# Side-chain swaps in a minibinder against a Bacillota flagellar operon protein

The site on this flagellar operon protein from Bacillota posed a mixed chemical problem. A helix offered methionine and leucine side chains for burial, while the flanking loops carried charged and polar groups that compete for water. A binder had to cover the former without stranding the latter. The starting point was a helical minibinder of 93 residues.

Target sequence: MEIKNCRKCGKMFNYMDGPQICQGCKAAIEKKFQEVKDFVRDNRTASVAEICEQCDVESKQVQQWIREERLIFADDSPVKISCEKCGAQIKTGRYCDKCKKDTMNNLTAAGRRPEAPVKHEPRGSASHKMHTFNG

Starting binder: SEEEFEELAEEIIDYLEKIYKEILGDGEEFRKYLEKEFKELLKQEGGYEKAYNFFKNIAKELMKLVNKIDKEEYEKKMKRYLSRLKEFVEKNQ

All structures were computed, and changes in binding reflect a model's assessment of each predicted interface, not measurements. Each mutant carried several binder swaps and was compared with the working design, the best obtained up to then.

## 1. Mutant K50H/E61D/K86T

Next to the starting design, K50H/E61D/K86T was predicted to bind worse. Glu61, in binder helix 3, had lain against target Asn106, Leu107 and Ala110 and formed a salt bridge with Arg113. The shorter aspartate lost that bridge and only grazed the helix, and the binder shifted. Positions 50 and 86 made no lasting contact before or after.

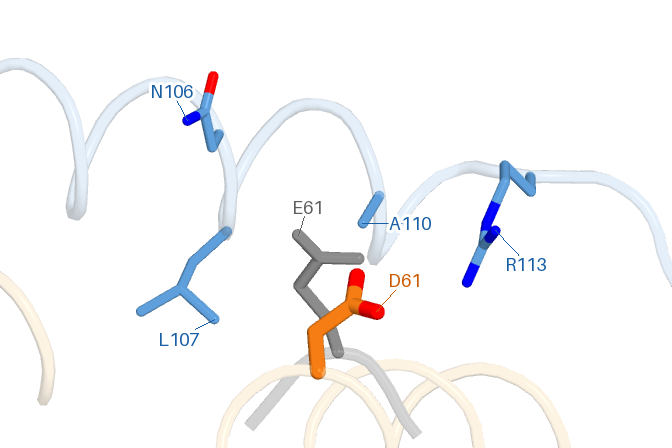
E61D near target Asn106, Leu107, Ala110 and Arg113, with the old side chain gray, the new one orange and target residues blue. Here and below, any dashes link polar atoms that lie close in one sampled model; the discussion ignores those that don't recur across predictions.

## 2. Mutant E22D/L24G

For E22D/L24G, the computed strength of binding shrank. Leu24, in binder helix 1, had rested on target Tyr95, Lys100 and Thr103, and glycine gave up nearly all of this packing. The missing side chain probably outweighed new backbone hydrogen bonds from binder Asp22 and Ile23 to target Arg94 and Tyr95.

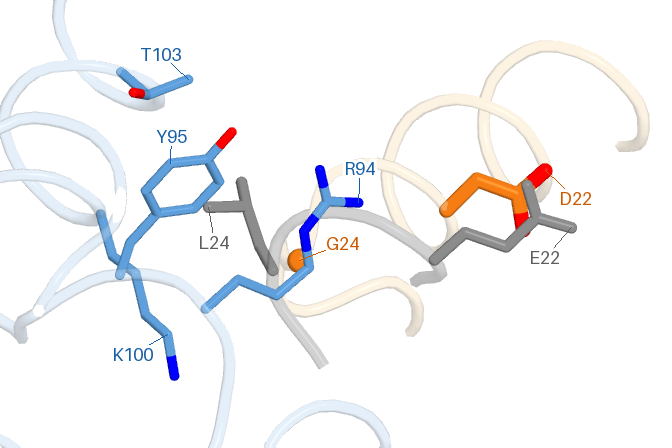
L24G and E22D with target Arg94, Tyr95, Lys100 and Thr103.

## 3. Mutant E4D/Y33V/L62E

Predicted binding of E4D/Y33V/L62E was on par with that of the working design. In binder helix 2, valine kept Tyr33's contact with target Thr108 but lost its backbone hydrogen bond and its packing on Met104. Position 4 stayed off the interface. As the binder moved, its Glu62 and Leu65 settled against target Leu107, perhaps compensating.

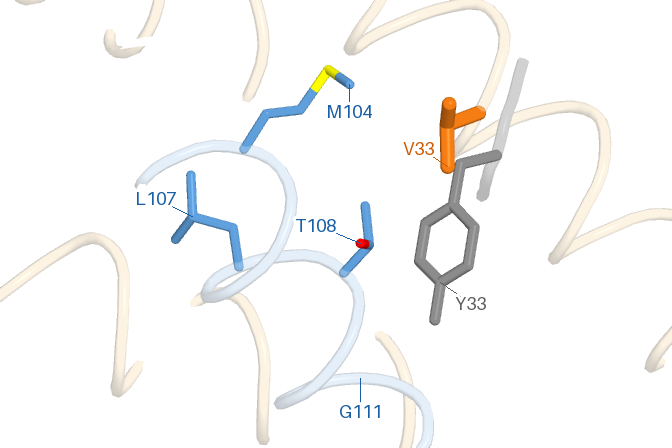
Y33V with target Met104, Leu107, Thr108 and Gly111.

## 4. Mutant E61D/L65H/S83N

The model classed E61D/L65H/S83N as affinity-enhancing. Leu65, in binder helix 3, had packed only against target Thr103. Histidine kept that contact, added packing and a hydrogen bond to Tyr95, and made a backbone hydrogen bond with Arg94. A polar ring suits such a boundary between helix and loop.

Binder Asp61 again lacked the salt bridge, and position 83 made no lasting contact. His65 was thus the likeliest contributor, although it was not tested alone. This mutant became the working design.

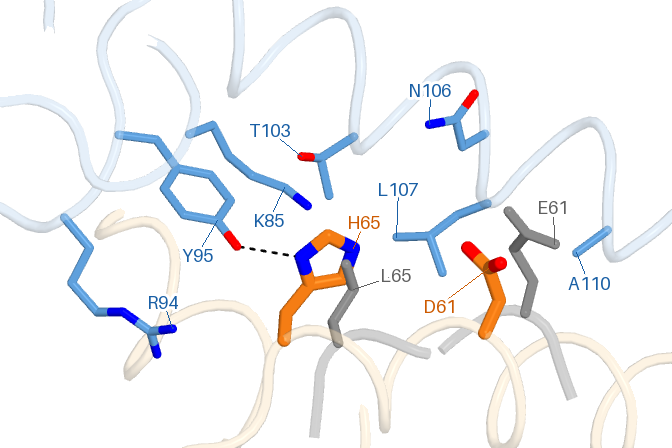
L65H and E61D with target Arg94, Tyr95, Thr103, Asn106, Leu107 and Ala110.

## 5. Mutant I23L/N53W/L62E

I23L/N53W/L62E probably bound less strongly, according to the model. In binder helix 3, Trp53 gained packing on target Glu115, but Glu62 largely lost the contact that leucine had made with Leu107. Binder position 23 only brushed target Arg94 either way. A charge beside a hydrophobic patch may have been costly, though L62E had been tolerated in mutant 3.

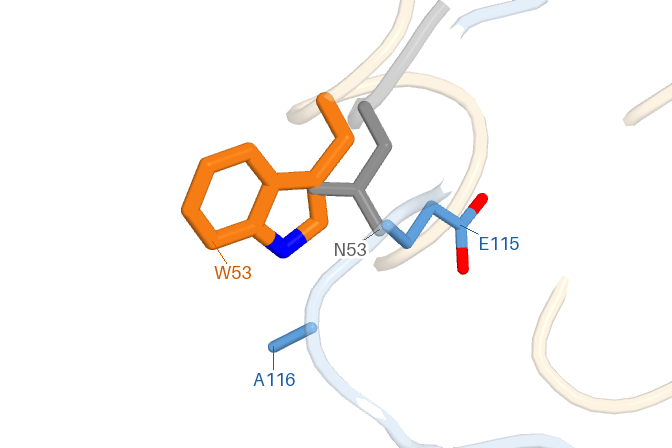
N53W with target Glu115 and Ala116.

## 6. Mutant N67S/E73F/Q93K

The predicted consequence of N67S/E73F/Q93K was weakened binding. In the binder loop before helix 4, serine lost Asn67's hydrogen bond to target Arg94, plausibly for lack of reach. Binder Phe73 met target Asp17, whose charge a phenyl ring cannot satisfy. Binder position 93 lost a marginal contact with target Val118.

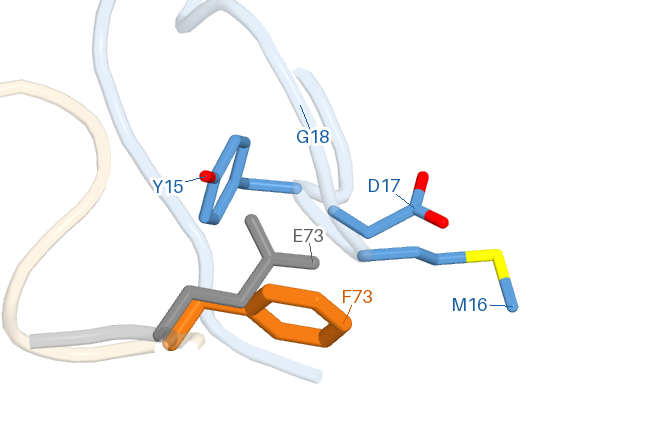
E73F with target Tyr15, Met16, Asp17 and Gly18.

## 7. Mutant L24N/E29W/Q93N

Compared with the working design, L24N/E29W/Q93N was predicted to bind far worse. Binder Leu24 had packed against target Tyr95, Lys100 and Thr103, and Glu29 against Met104, while Gln93 was peripheral. The mutant could not be placed reliably, so its contacts were unknown. A polar amide in a packed position, or a bulky indole nearby, could have disrupted the fit.

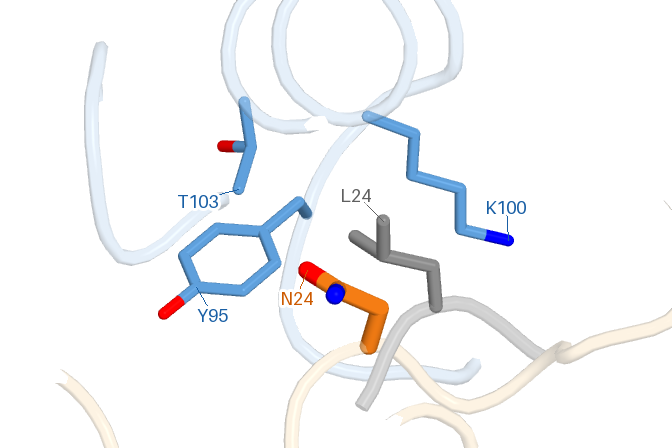
L24N with target Tyr95, Lys100 and Thr103.

## 8. Mutant Y20L/F54V/K86R

For Y20L/F54V/K86R, modelled binding strength persisted. Binder Leu20 kept tyrosine's contact with target Leu107, Val54 still covered Gly111, and Arg86 made no lasting contact. Target Met104 lost packing from binder positions 20, 29 and 33, while Tyr95 gained it from Ile23. Smaller hydrophobic side chains appeared adequate at 20 and 54, but the swaps were not kept.

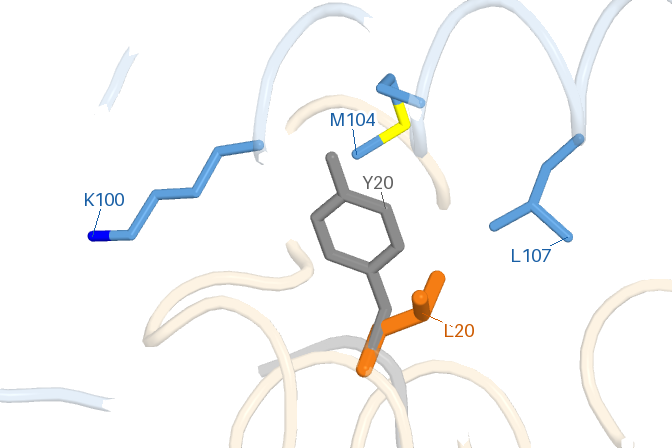
Y20L with target Lys100, Met104 and Leu107.

## 9. Mutant L24V/I69E/E90L

Computed binding of L24V/I69E/E90L was stronger than that of the working design. Binder Val24 retained packing and a backbone hydrogen bond with target Lys100, while neighbouring Ile23 took up contact with Tyr95. In binder helix 4, Leu90 packed against target Val118, a hydrophobic pairing that glutamate had not offered, whereas Glu69 only grazed Arg7, which isoleucine had packed against. No swap could be credited alone, and all were carried forward.

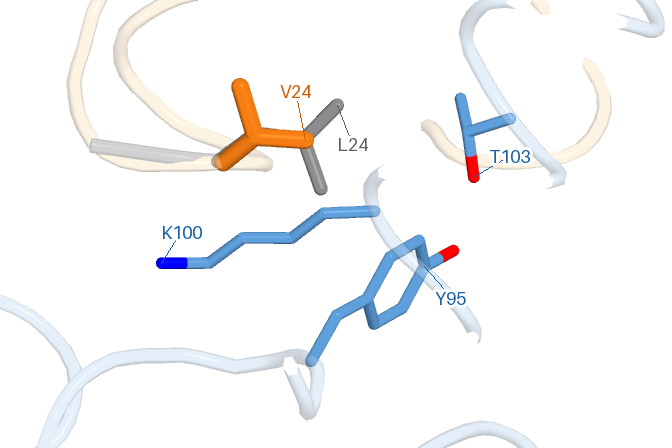
L24V with target Tyr95, Lys100 and Thr103.

## 10. Mutant K50A/Y52E/V89A

K50A/Y52E/V89A was rated affinity-preserving in the prediction. Binder Lys50 had packed against target Glu115, and Tyr52 and Val89 against Val118. None of the replacements held a contact, suggesting that these outer interactions contributed little. The working design was retained.

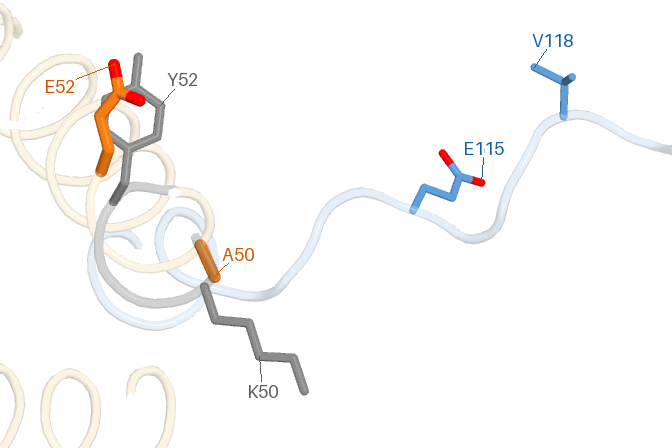
K50A and Y52E with target Glu115 and Val118.

## 11. Mutant N67Y/E73N

N67Y/E73N was expected to bind more strongly. Binder Asn67 had hydrogen-bonded only to target Arg94, whereas tyrosine bonded to and packed against both Glu84 and Arg94. Binder Glu73 had hydrogen-bonded to target Tyr15 but sat close to the like charge of Asp17. Neutral asparagine removed that pairing, bonded to Lys4 and Gln20, and packed on Tyr15.

Binder Glu69 and Lys76 also engaged target Arg7 and Glu2, respectively. Longer reach and relief of repulsion could each have helped, and both swaps entered the working design.

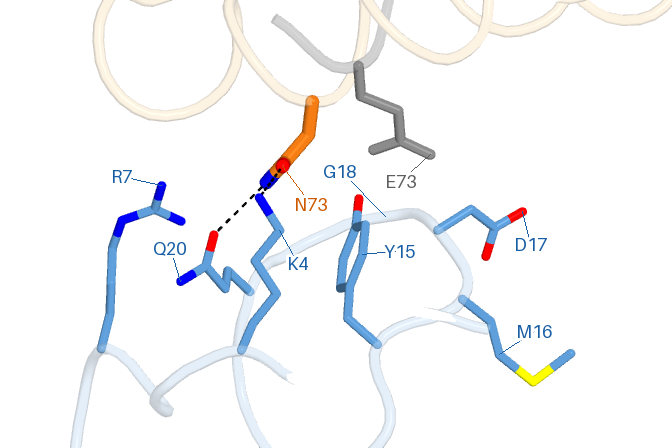
E73N with target Lys4, Arg7, Tyr15, Asp17 and Gln20.

## 12. Mutant N53M/K60A/D61T

The modelled consequence of N53M/K60A/D61T was preserved binding. Binder Thr61 kept contact with target Ala110 and added Leu107, a suitable neighbour for its methyl group. Binder Met53 loosened from target Glu115, position 60 stayed free, and some contacts with target Val118 disappeared. Gains and losses apparently balanced, and the swaps were dropped.

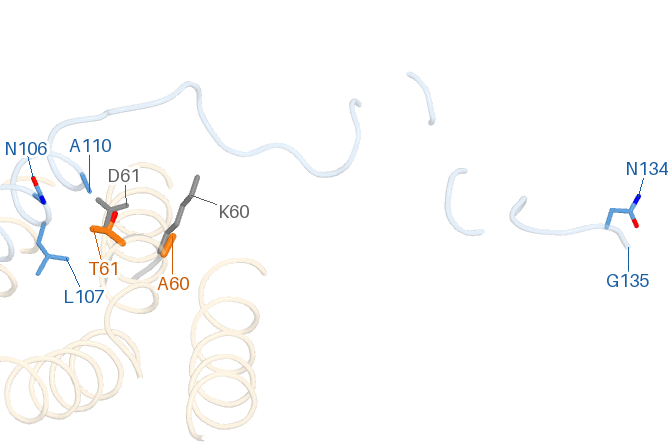
D61T and K60A with target Asn106, Leu107 and Ala110.

## 13. Mutant K60H/N73L/K76N

Relative to the working design, K60H/N73L/K76N bound worse in the prediction. Binder Leu73 touched target Gly18 but could not replace asparagine's hydrogen bonds to Lys4 and Gln20. Binder Asn76 lost lysine's salt bridge to target Glu2, and position 60 remained uninvolved. Helix 4 probably needed polar partners for this part of the target.

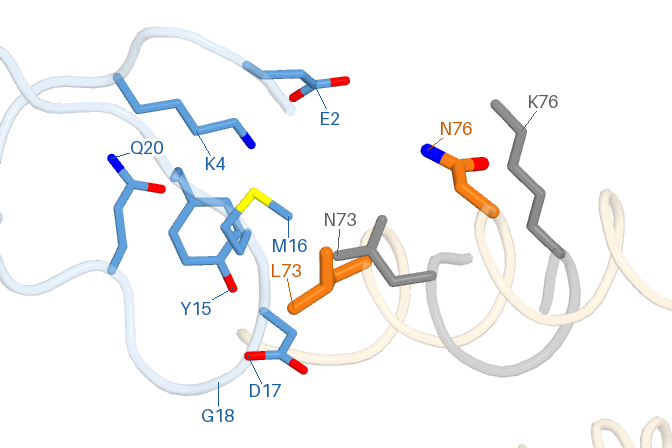
N73L and K76N with target Glu2, Lys4, Tyr15, Gly18 and Gln20.

## 14. Mutant Y33F/E49Y/I58V

For Y33F/E49Y/I58V, predicted binding held steady. Binder Phe33 still packed on target Met104 and Thr108 without tyrosine's hydrogen bond. In binder helix 3, Tyr49 gave up glutamate's contacts with target Pro117 and Val118, and Val58 loosened from Gly111. A new salt bridge from binder Glu37 to target Arg112 may have offset these losses. The working design stood.

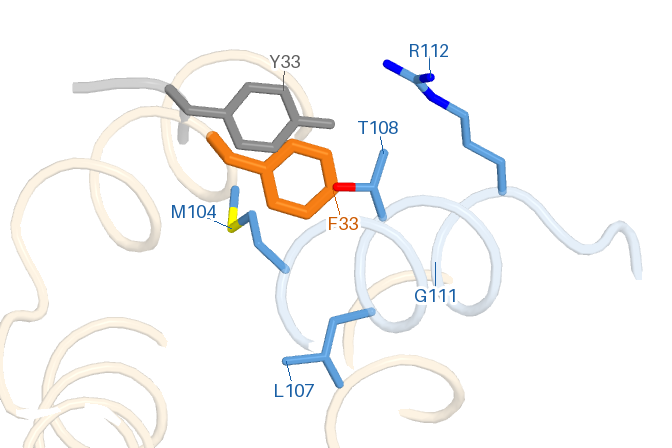
Y33F with target Met104, Leu107, Thr108, Gly111 and Arg112.

## 15. Mutant Y52H/N57R

Computed binding of Y52H/N57R roughly matched that of the working design. Binder Asn57 had hydrogen-bonded to the backbone of target Arg113. The longer arginine bonded instead to the backbone of Ala110 and Gly111 and lay along Arg113. Binder His52 lost tyrosine's contact with target Val118, which again seemed dispensable. Neither swap was adopted.

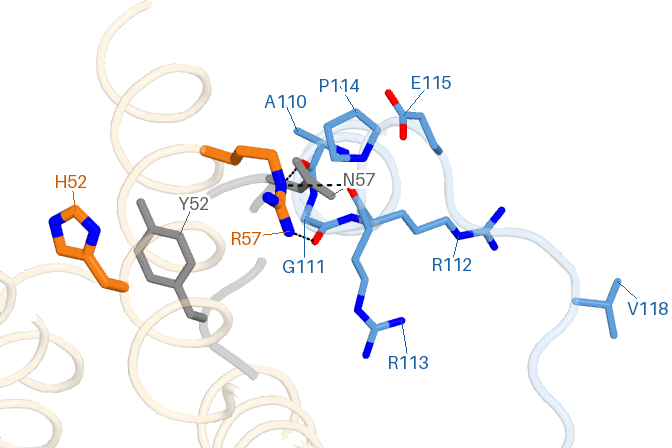
N57R and Y52H with target Ala110, Gly111, Arg113 and Val118.

## 16. Mutant Y52M/Y67F/E69D

The model marked Y52M/Y67F/E69D as affinity-lowering. Binder Phe67 still packed on target Arg94 but lost the hydrogen bonds to Glu84 and Arg94, along with packing on Glu84. Binder Asp69 kept the backbone bond to target Arg7, and Met52 left Val118. Since position 52 had tolerated such losses before, the missing hydroxyl at 67 was the likeliest cause.

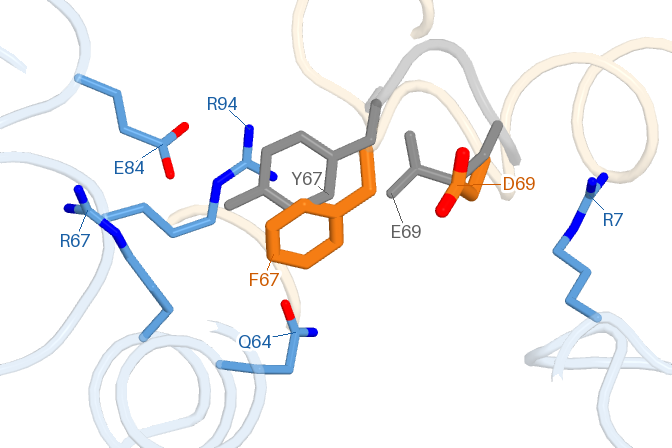
Y67F and E69D with target Arg7, Glu84 and Arg94.

## 17. Mutant I23L/E49D/L62F

I23L/E49D/L62F was expected to bind far less strongly. Binder Leu23 lost isoleucine's packing on target Arg94, and His65 no longer packed on Tyr95. Binder Asp49 kept the hydrogen bond to the target Val118 backbone but lost its packing, while Phe62 still touched Leu107. These modest changes did not explain so large a drop.

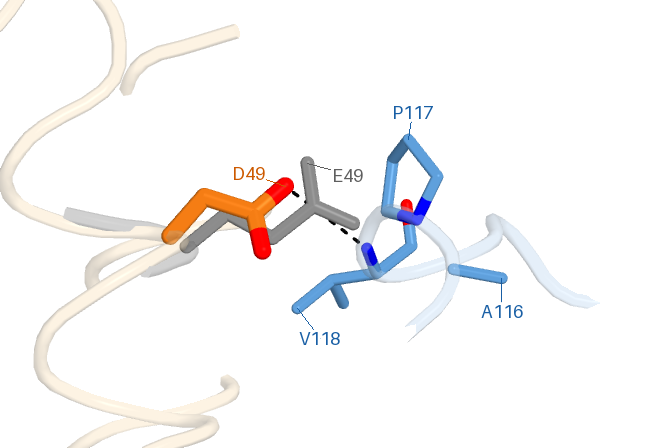
E49D with target Ala116, Pro117 and Val118.

## The resulting design

Mutant 11 was the best overall, with a confidently modelled interface and far better predicted binding than the start. It carried L24V, E61D, L65H, N67Y, I69E, E73N, S83N and E90L.

Final binder: SEEEFEELAEEIIDYLEKIYKEIVGDGEEFRKYLEKEFKELLKQEGGYEKAYNFFKNIAKDLMKHVYKEDKENYEKKMKRYLNRLKEFVLKNQ

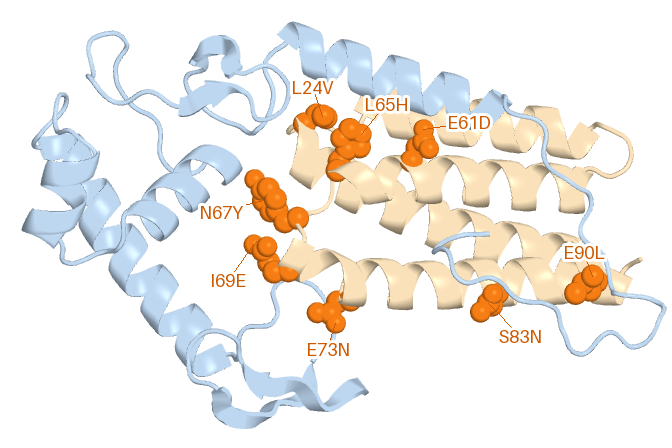
The final complex, with the target pale blue, the binder pale orange and side chains that differ from the start as orange spheres.

## What the target wants from a binder

The predictions favored hydrophobic cover for target Met104 and Leu107, supplied by binder Tyr20, Phe30, Tyr33 and Leu62, with Ile23 and a compact Val24 against Tyr95 and Lys100. Beside this patch they favored rings able to hydrogen-bond: His65 at target Tyr95, and Tyr67 at Glu84 and Arg94. On binder helix 4, they favored neutral, polar Asn73 at target Lys4 and Gln20, and positive Lys76 at Glu2. Binder Leu90 suited target Val118, although other contacts with that loop were often expendable.

Mutants predicted to bind worse carried glycine or asparagine at binder position 24, leucine at 23, serine or phenylalanine at 67, or a hydrophobic residue at 73. An acid at 73 also seemed best avoided, given target Asp17 nearby. Because swaps always came in groups, each of these preferences remained an inference.